The target is a YgiT-type zinc finger protein, possibly just one domain of it.

Target sequence: MIFRASCPECRTSSELSADALRLAIGGSHRTTFYSFTCPDCGSSVRKPAGDRIVELLTDGGVRTMRLHTG

Starting nanobody, numbered sequentially like the target: QVQLVESGGRLVQTGGSLRLSCAASGDIFSIEFMGWFRQAPGKEREFVAAITSDGVLTYYADSVAGRFTISRDNAKNTVALQMNSLKPEDTAIYYCAAGASRRGEPAQDYWGQGTQVTVSS

Folding the sequences together gives this model.
């Protein structure tokens, strides 16, 4: 799966491998997000991830981290 | 509820191009992503491409990367799939899909009726 990300700060679109994305799964919707660092400007980008986005990113090989024991 | 209506499927020659469109209506603010799946006869439905509702991420299956482009018209709640360099292997029914959630409710998936794309050799 090929990912492209549009950076909100510099508005540049970049191709990212799954290794460039992180998915953090918390105990609630508010604590579940994906993140990446813009390769052009270096900005840290974090966005909420609902259940369907979590499934898409996991299927795409994005490394996940649970924020609680389990 | 969310309604999805696809359009644009037709017969094209190998190497040709085609643009599919999907319009969303109803509870559009609950949508997290929109995208396309496809199903050829006798095969499982497979992911093609998706775009998040904020436009930050787009995703492509390896089989279509570099040939297909998903885009979003925020003003019209419409996504499009531009399909270039079409191959007979791209022949399928293409389904628009939306993943949605609302606070305090289970996540929901919505599907369009499908539009047939046929690529002749």
């Amino acid at each position: 799966m090929i990912f492209r990300a549009s950076c909100p700060e510099c508005r540049t679109s970049s191709e990212l491998s799954a290794d460039a994305l992180r998915l953090a799964i918390g105990g609630s919707h508010r604590t579940t997000f994906y993140s990446f660092t813009c390769p052009d400007c270096g900005s840290s980008v974090r966005k909420p991830a609902g259940d369907r986005i979590v499934e898409l990113l996991t299927d795409g090989g994005v490394r996940t981290m649970r924020l609680h024991t389990g | 509820q969310v309604q999805l209506v696809e359009s644009g499927g037709r017969l094209v020659q190998t190497g040709g191009s085609l643009r599919l469109s999907c319009a969303a209506s109803g509870d559009i603010f609950s949508i997290e992503f929109m995208g396309w799946f496809r199903q050829a006869p006798g095969k499982e439905r497979e992911f093609v491409a998706a775009i998040t509702s904020d436009g930050v991420l787009t995703y492509y299956a390896d089989s279509v990367a570099g040939r297909f482009t998903i885009s979003r018209d925020n003003a019209k709640n419409t996504v499009a799939l531009q399909m270039n360099s079409l191959k007979p292997e791209d022949t399928a029914i293409y389904y628009c899909a939306a993943g949605a959630s609302r606070r305090g409710e289970p996540a929901q998936d919505y599907w369009g009726q499908g539009t047939q794309v046929t690529v002749s050799s």

All structures and binding outcomes here are computed predictions, with no laboratory measurement behind them.

The first variant is T52R, in the nanobody's CDR2. The starting design, our initial template, has no reliably predicted pose, so Thr52 has no partners we can name. The mutation ranks worse. The arginine version also fails to settle on the target, leaving no contacts to explain the drop.

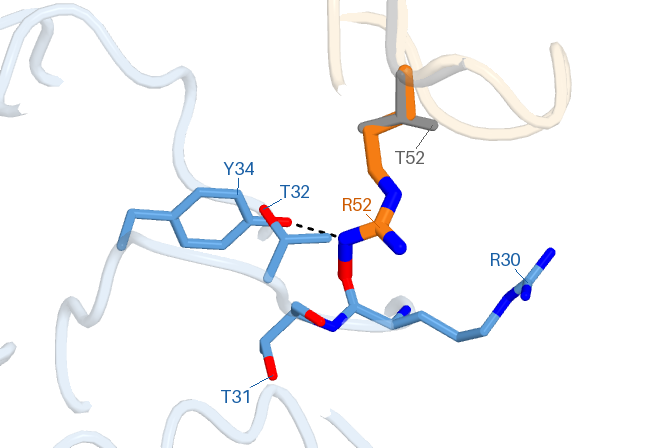
T52R near target Arg30, Thr31, Thr32 and Tyr34, with the old binder laid onto the new pose, the old side chain gray, the new one orange and target residues blue. In every panel, a dashed line is a polar contact in that particular model; the text counts only contacts that most of the models share.

E32L trades an acidic CDR1 residue, likewise without known partners, for a hydrophobic one. The calculation disfavors it. The binding mode remains uncertain, so the structure offers no reason, and the template stays as it is.

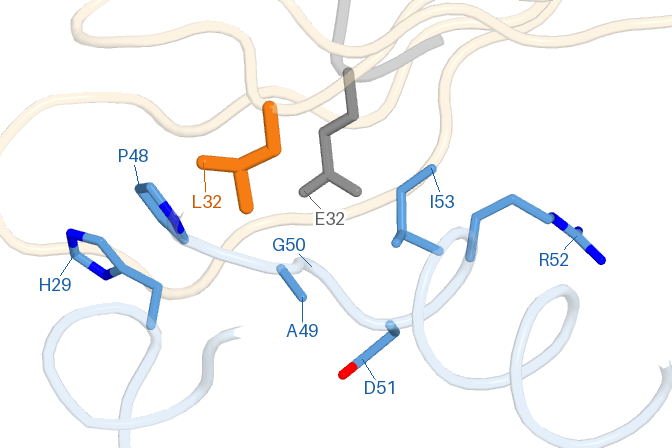
E32L, with target His29 and the stretch from Pro48 to Ile53.

Y59T shrinks a CDR2 tyrosine whose contacts are also undefined. Computed binding goes up sharply, and this variant becomes the template. There is now a credible pose, in which Thr59 packs against target Met1, Phe3 and Leu56 and hydrogen bonds to the backbone of target Ile2. Threonine is compact, favors extended strands and offers both a methyl and a hydroxyl group. It probably lets CDR2 lie close along the target's N-terminal strand, where a tyrosine ring may have been too bulky.

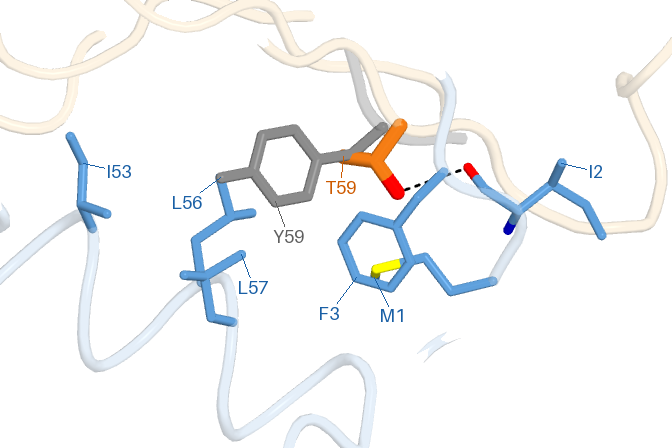
Y59T, with target Met1, Ile2, Phe3, Ile53, Leu56 and Leu57.

T52M and T58P arrive together in CDR2. Thr52 only grazes target Tyr34 and Ile53, while Thr58 makes a main-chain hydrogen bond with target Arg4. The pair ranks far worse, and the pose is no longer dependable. Proline lacks the amide hydrogen used in strand pairing, and methionine may crowd its site, but the two effects cannot be separated.

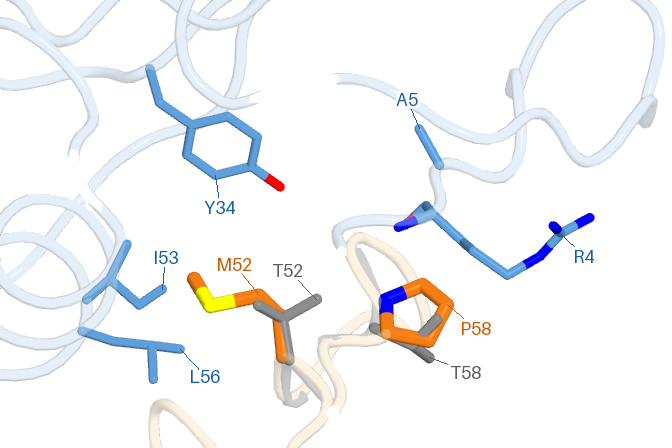
T52M and T58P, with the variant laid onto the earlier design's pose near target Arg4, Ala5, Tyr34, Ile53 and Leu56.

T52Y places an aromatic ring at that same lightly touching position. The calculation strongly disfavors it. Tyr52 does reach target Ile53, Leu56 and Leu57, and binder Asp54 gains contacts with target Tyr34 and Lys47. However, binder Ala50 loses target Leu56, and hydrogen bonds from binder Glu32 to target Gly50 and from binder Gln108 to target Arg52 disappear. The ring seems to win its contacts by pushing the surrounding interface out of place.

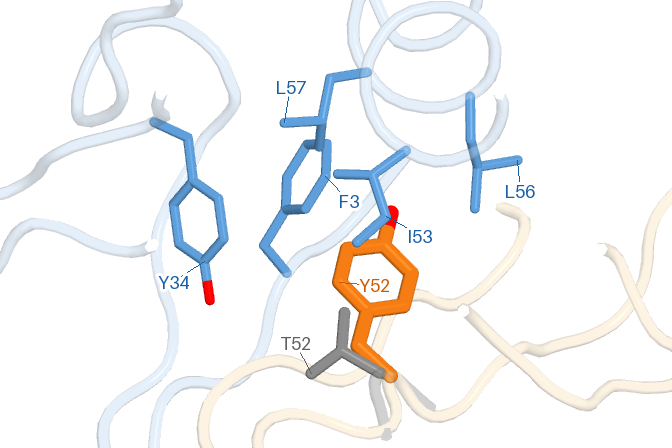
T52Y, with target Phe3, Tyr34, Ile53, Leu56 and Leu57.

L57V shortens a CDR2 leucine that rests against target Ala5, Leu21 and Tyr34. Computed binding goes down. Valine keeps only the Tyr34 contact, and binder Glu32 loses its bond to target Gly50. Being one carbon smaller, valine probably leaves this hydrophobic patch underfilled.

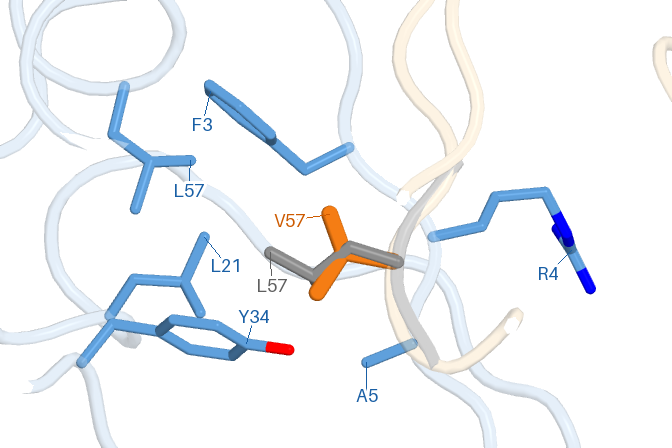
L57V, with target Phe3, Ala5, Leu21, Tyr34 and Leu57.

E32I alters a residue whose role is now visible: binder Glu32 lies against target Gly50, Arg52 and Ile53 and hydrogen bonds to the backbone of all three. The variant ranks much worse and has no trustworthy pose. These target residues sit at the start of a helix, where exposed backbone NH groups welcome a negative charge. Glutamate likely caps that helix, which a hydrocarbon side chain cannot do.

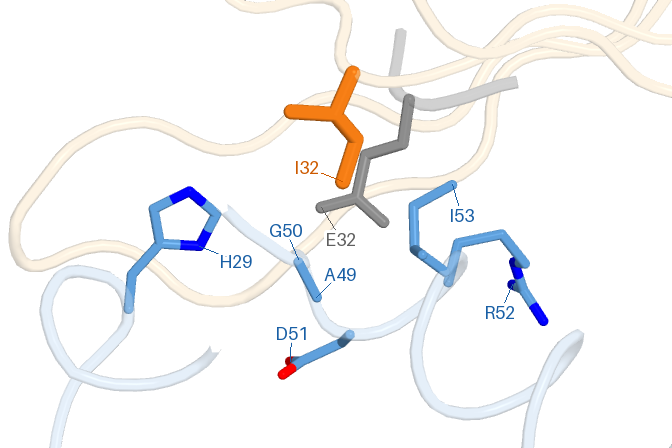
E32I, with target His29 and Ala49 through Ile53.

E32T offers the same three target residues a small polar side chain in place of glutamate. Computed binding falls steeply, and again no clear pose emerges. Polarity alone appears insufficient, since threonine has neither the reach nor the charge of glutamate.

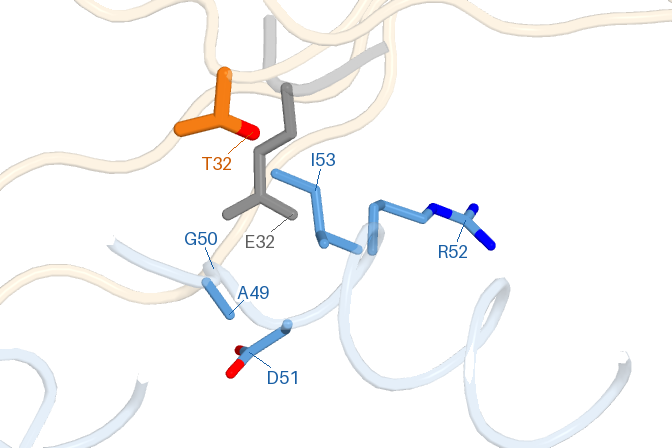
E32T, with target Ala49, Gly50, Asp51, Arg52 and Ile53.

L57F enlarges the binder leucine that touches target Ala5, Leu21 and Tyr34. It is heavily disfavored by the calculation, and the docking becomes uncertain. Taken with the valine result, this suggests a snug site that needs filling but has no room for a rigid ring.

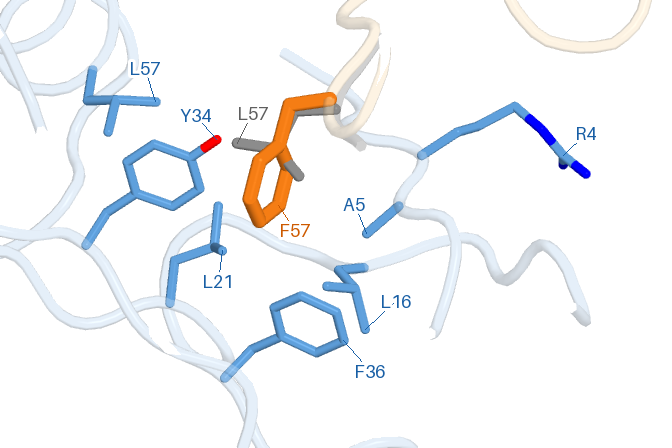
L57F, with target Ala5, Leu16, Leu21, Tyr34, Phe36 and Leu57.

D54W replaces a CDR2 aspartate that just brushes target Tyr34 and Lys47. The variant ranks worse. Tryptophan packs against Lys47 but finds no other partner. That may be poor compensation for exposing a large ring and removing a negative charge near the lysine.

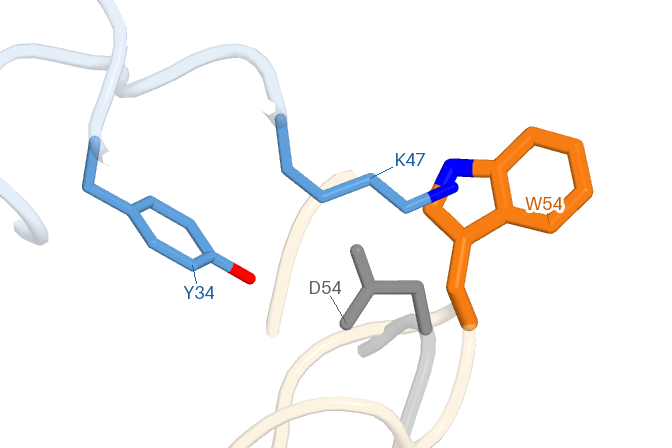
D54W, with target Tyr34 and Lys47.

F33Y adds a hydroxyl to a CDR1 ring that leans on target Arg52 and Leu56. The calculation favors it, and it joins Y59T in the template. Tyr33 keeps the same partners, while binder Glu32 gives up its bond to target Gly50, so the contacts do not explain the gain. A more polar ring may simply be more comfortable beside a charged arginine.

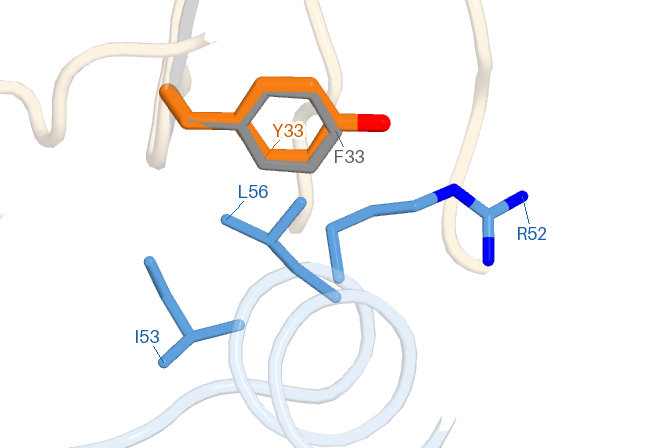
F33Y, with target Arg52, Ile53 and Leu56.

A107Y moves to CDR3, where Ala107 touches target Arg52 and hydrogen bonds to it through the binder's backbone. Computed binding drops. Tyrosine contacts target Asp51 and Arg52, but the hydrogen bond is gone, as is the packing of binder Tyr33 on target Leu56 and of binder Asp109 on target Arg52. The extra bulk probably disturbs how the loops gather around the arginine.

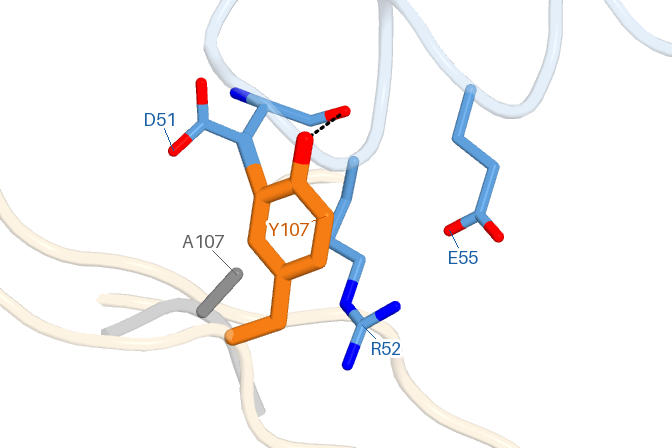
A107Y, with target Asp51, Arg52 and Glu55.

L57I and T58S make two conservative changes in CDR2. In the current template, binder Leu57 touches target Phe3, Ala5 and Leu21, and Thr58 pairs with the backbone of target Arg4. The variant ranks better, and both mutations are carried forward. Ile57 now meets target Ala5, Tyr34 and Phe36, and Ser58 preserves the backbone bond, although binder Asp109 no longer packs against target Arg52. Isoleucine keeps leucine's volume in a shape that may fit better, but neither mutation is tested alone, so the credit stays with the pair.

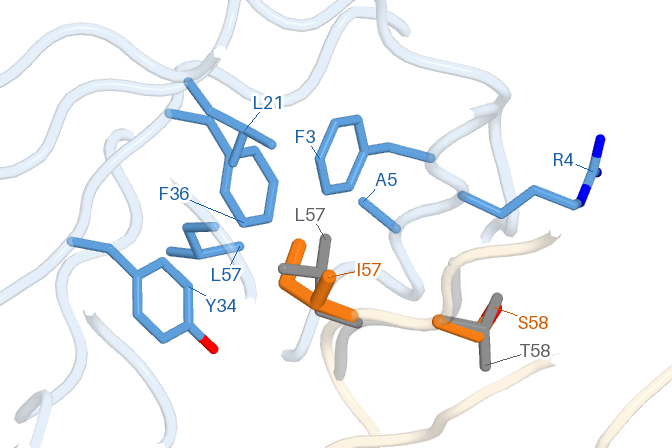
L57I and T58S, with target Phe3, Arg4, Ala5, Leu21, Tyr34 and Phe36.

G55Q gives a side chain to a CDR2 glycine that makes only glancing contact with target Ser6. Computed binding is essentially unchanged, so the template keeps glycine. Gln55 is no more engaged with Ser6 and probably faces solvent. Binder Asp54 gains a hydrogen bond to target Tyr34 and binder Val56 meets target Lys47, without evident benefit.

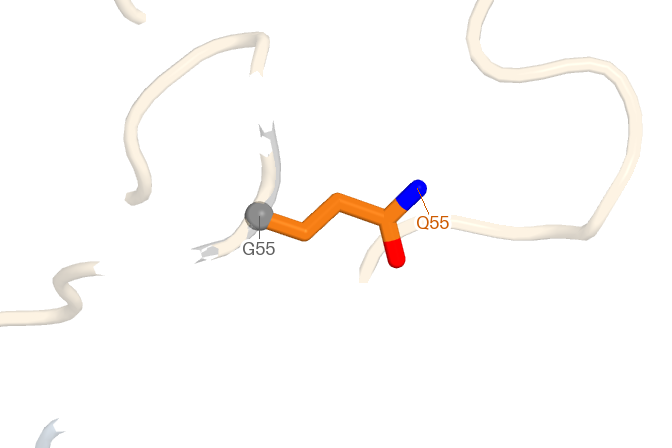
G55Q, with no target residue close enough to be drawn.

E32K and A107L change two binder residues around the target helix. Glu32 lies against target Gly50, Arg52 and Ile53, bonding to the backbone of the latter two, and Ala107 touches Arg52. The combination ranks far worse and loses its well-defined pose. A positive lysine should suit neither the helix start nor the arginine, in keeping with the other results at position 32, though the larger leucine may also contribute.

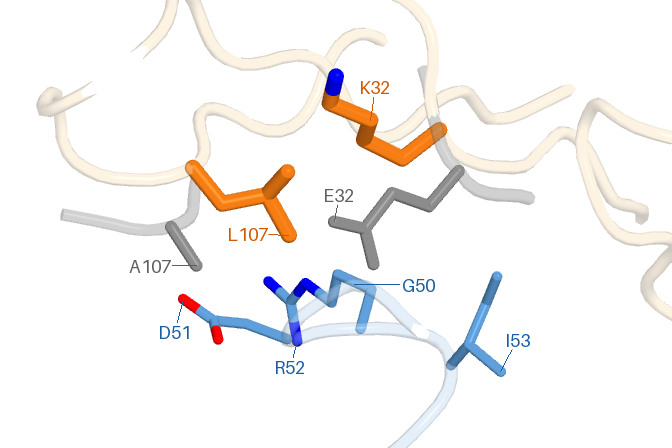
E32K and A107L, with target Gly50, Asp51, Arg52 and Ile53.

Y33W and G55A enlarge the binder ring on target Arg52 and Leu56 and add a methyl group near target Ser6. The variant ranks about level with the template and is not adopted. Both positions keep their partners. New hydrogen bonds link binder Glu32, Asp54 and Ala100 to target Asp51, Tyr34 and Arg52 respectively, yet bring no net gain. Position 33 appears to tolerate a larger aromatic, at least in this pairing.

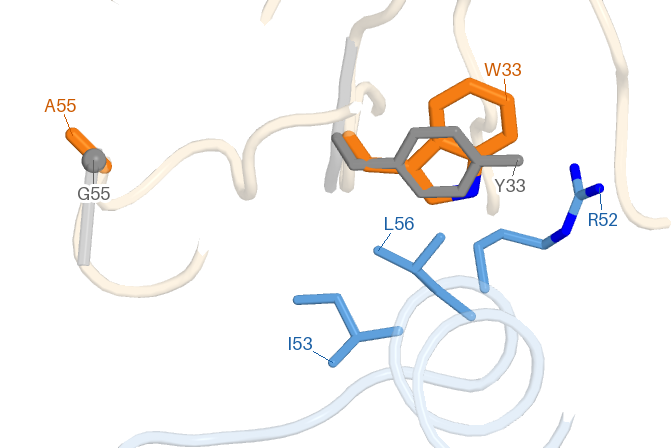
Y33W and G55A, with target Arg52, Ile53 and Leu56.

T52P and G99T pair a CDR2 mutation with one in CDR3. Binder Thr52 rests on target Ile53, and Gly99 is only marginally in contact with target Arg52. Computed binding goes down by a wide margin. Pro52 retains Ile53, Thr99 packs on Arg52, and binder Tyr33, Asp54 and Val56 pick up interactions. But binder Tyr33 and Ala50 both lose target Leu56, and Thr59 loses its bond to target Ile2. Either mutation could be shifting the nanobody away from these central contacts.

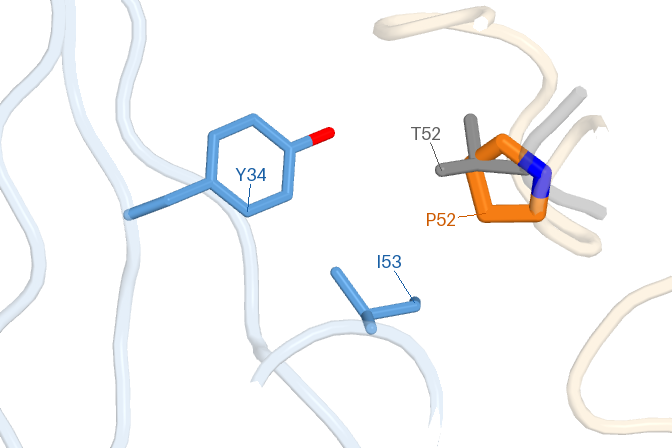
T52P, with target Tyr34 and Ile53.

S101P and D109E both lie in CDR3. Ser101 skims target Gly50 and Asp51, while Asp109 forms a salt bridge with target Arg52. The calculation disfavors the pair. Pro101 only grazes Arg52, Glu109 has no stable partner, and binder Ala107 also loses the arginine. A potentially repulsive approach between binder Arg103 and target Arg30 disappears, but that does not rescue the variant. The lost salt bridge is a plausible cause, whether the longer acid or a proline-reshaped loop breaks it.

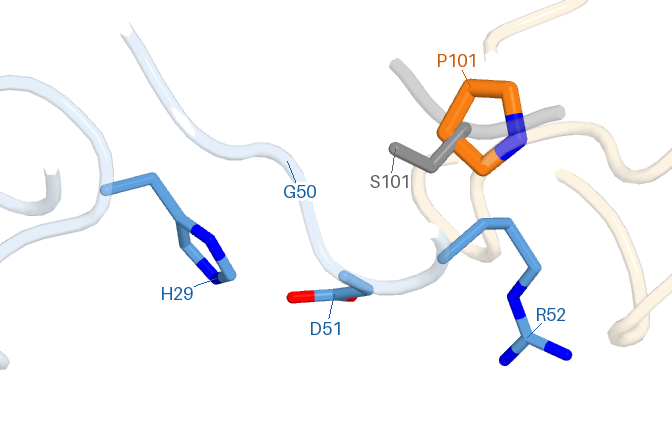
S101P, with target His29, Gly50, Asp51 and Arg52.

The best design overall carries F33Y, L57I, T58S and Y59T. It ranks far above the start and has a confidently predicted interface.

Final sequence: QVQLVESGGRLVQTGGSLRLSCAASGDIFSIEYMGWFRQAPGKEREFVAAITSDGVISTYADSVAGRFTISRDNAKNTVALQMNSLKPEDTAIYYCAAGASRRGEPAQDYWGQGTQVTVSS

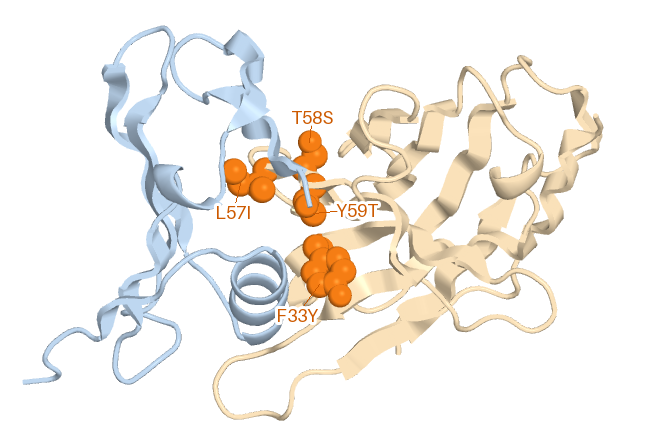
The whole final complex, with the target pale blue, the binder pale orange and side chains that differ from the start as orange spheres.

The predictions favor a binder that grips two features of this target. One is its N-terminal strand, where binder Val56, Ser58 and Tyr60 pair backbone to backbone with target Ser6, Arg4 and Ile2. Here the models prefer a compact threonine at 59, the source of the one large gain, and a mid-sized aliphatic residue at 57, with Ile57 plus Ser58 the best combination tried. Framework residues Phe47, Asp62 and Ala65 add contacts around target Met1 and Ile2.

The other feature is the helix bearing target Arg52, Ile53 and Leu56. The calculations favor glutamate at binder position 32 to cap it, an aromatic such as tyrosine at 33 to lie against it, and a small Ala107 and an acidic Asp109 beside the arginine. Binder position 52 does best as threonine, while 55 is permissive.

The predictions argue against removing the acid at 32, placing bulky side chains at 52, 54 or 107, and going smaller or aromatic at 57. Proline at 52, 58 or 101 is also suspect, though it was only tried alongside other mutations. Extra contacts are not enough to raise computed binding, especially when they come at the expense of the strand pairing or the hold on the helix.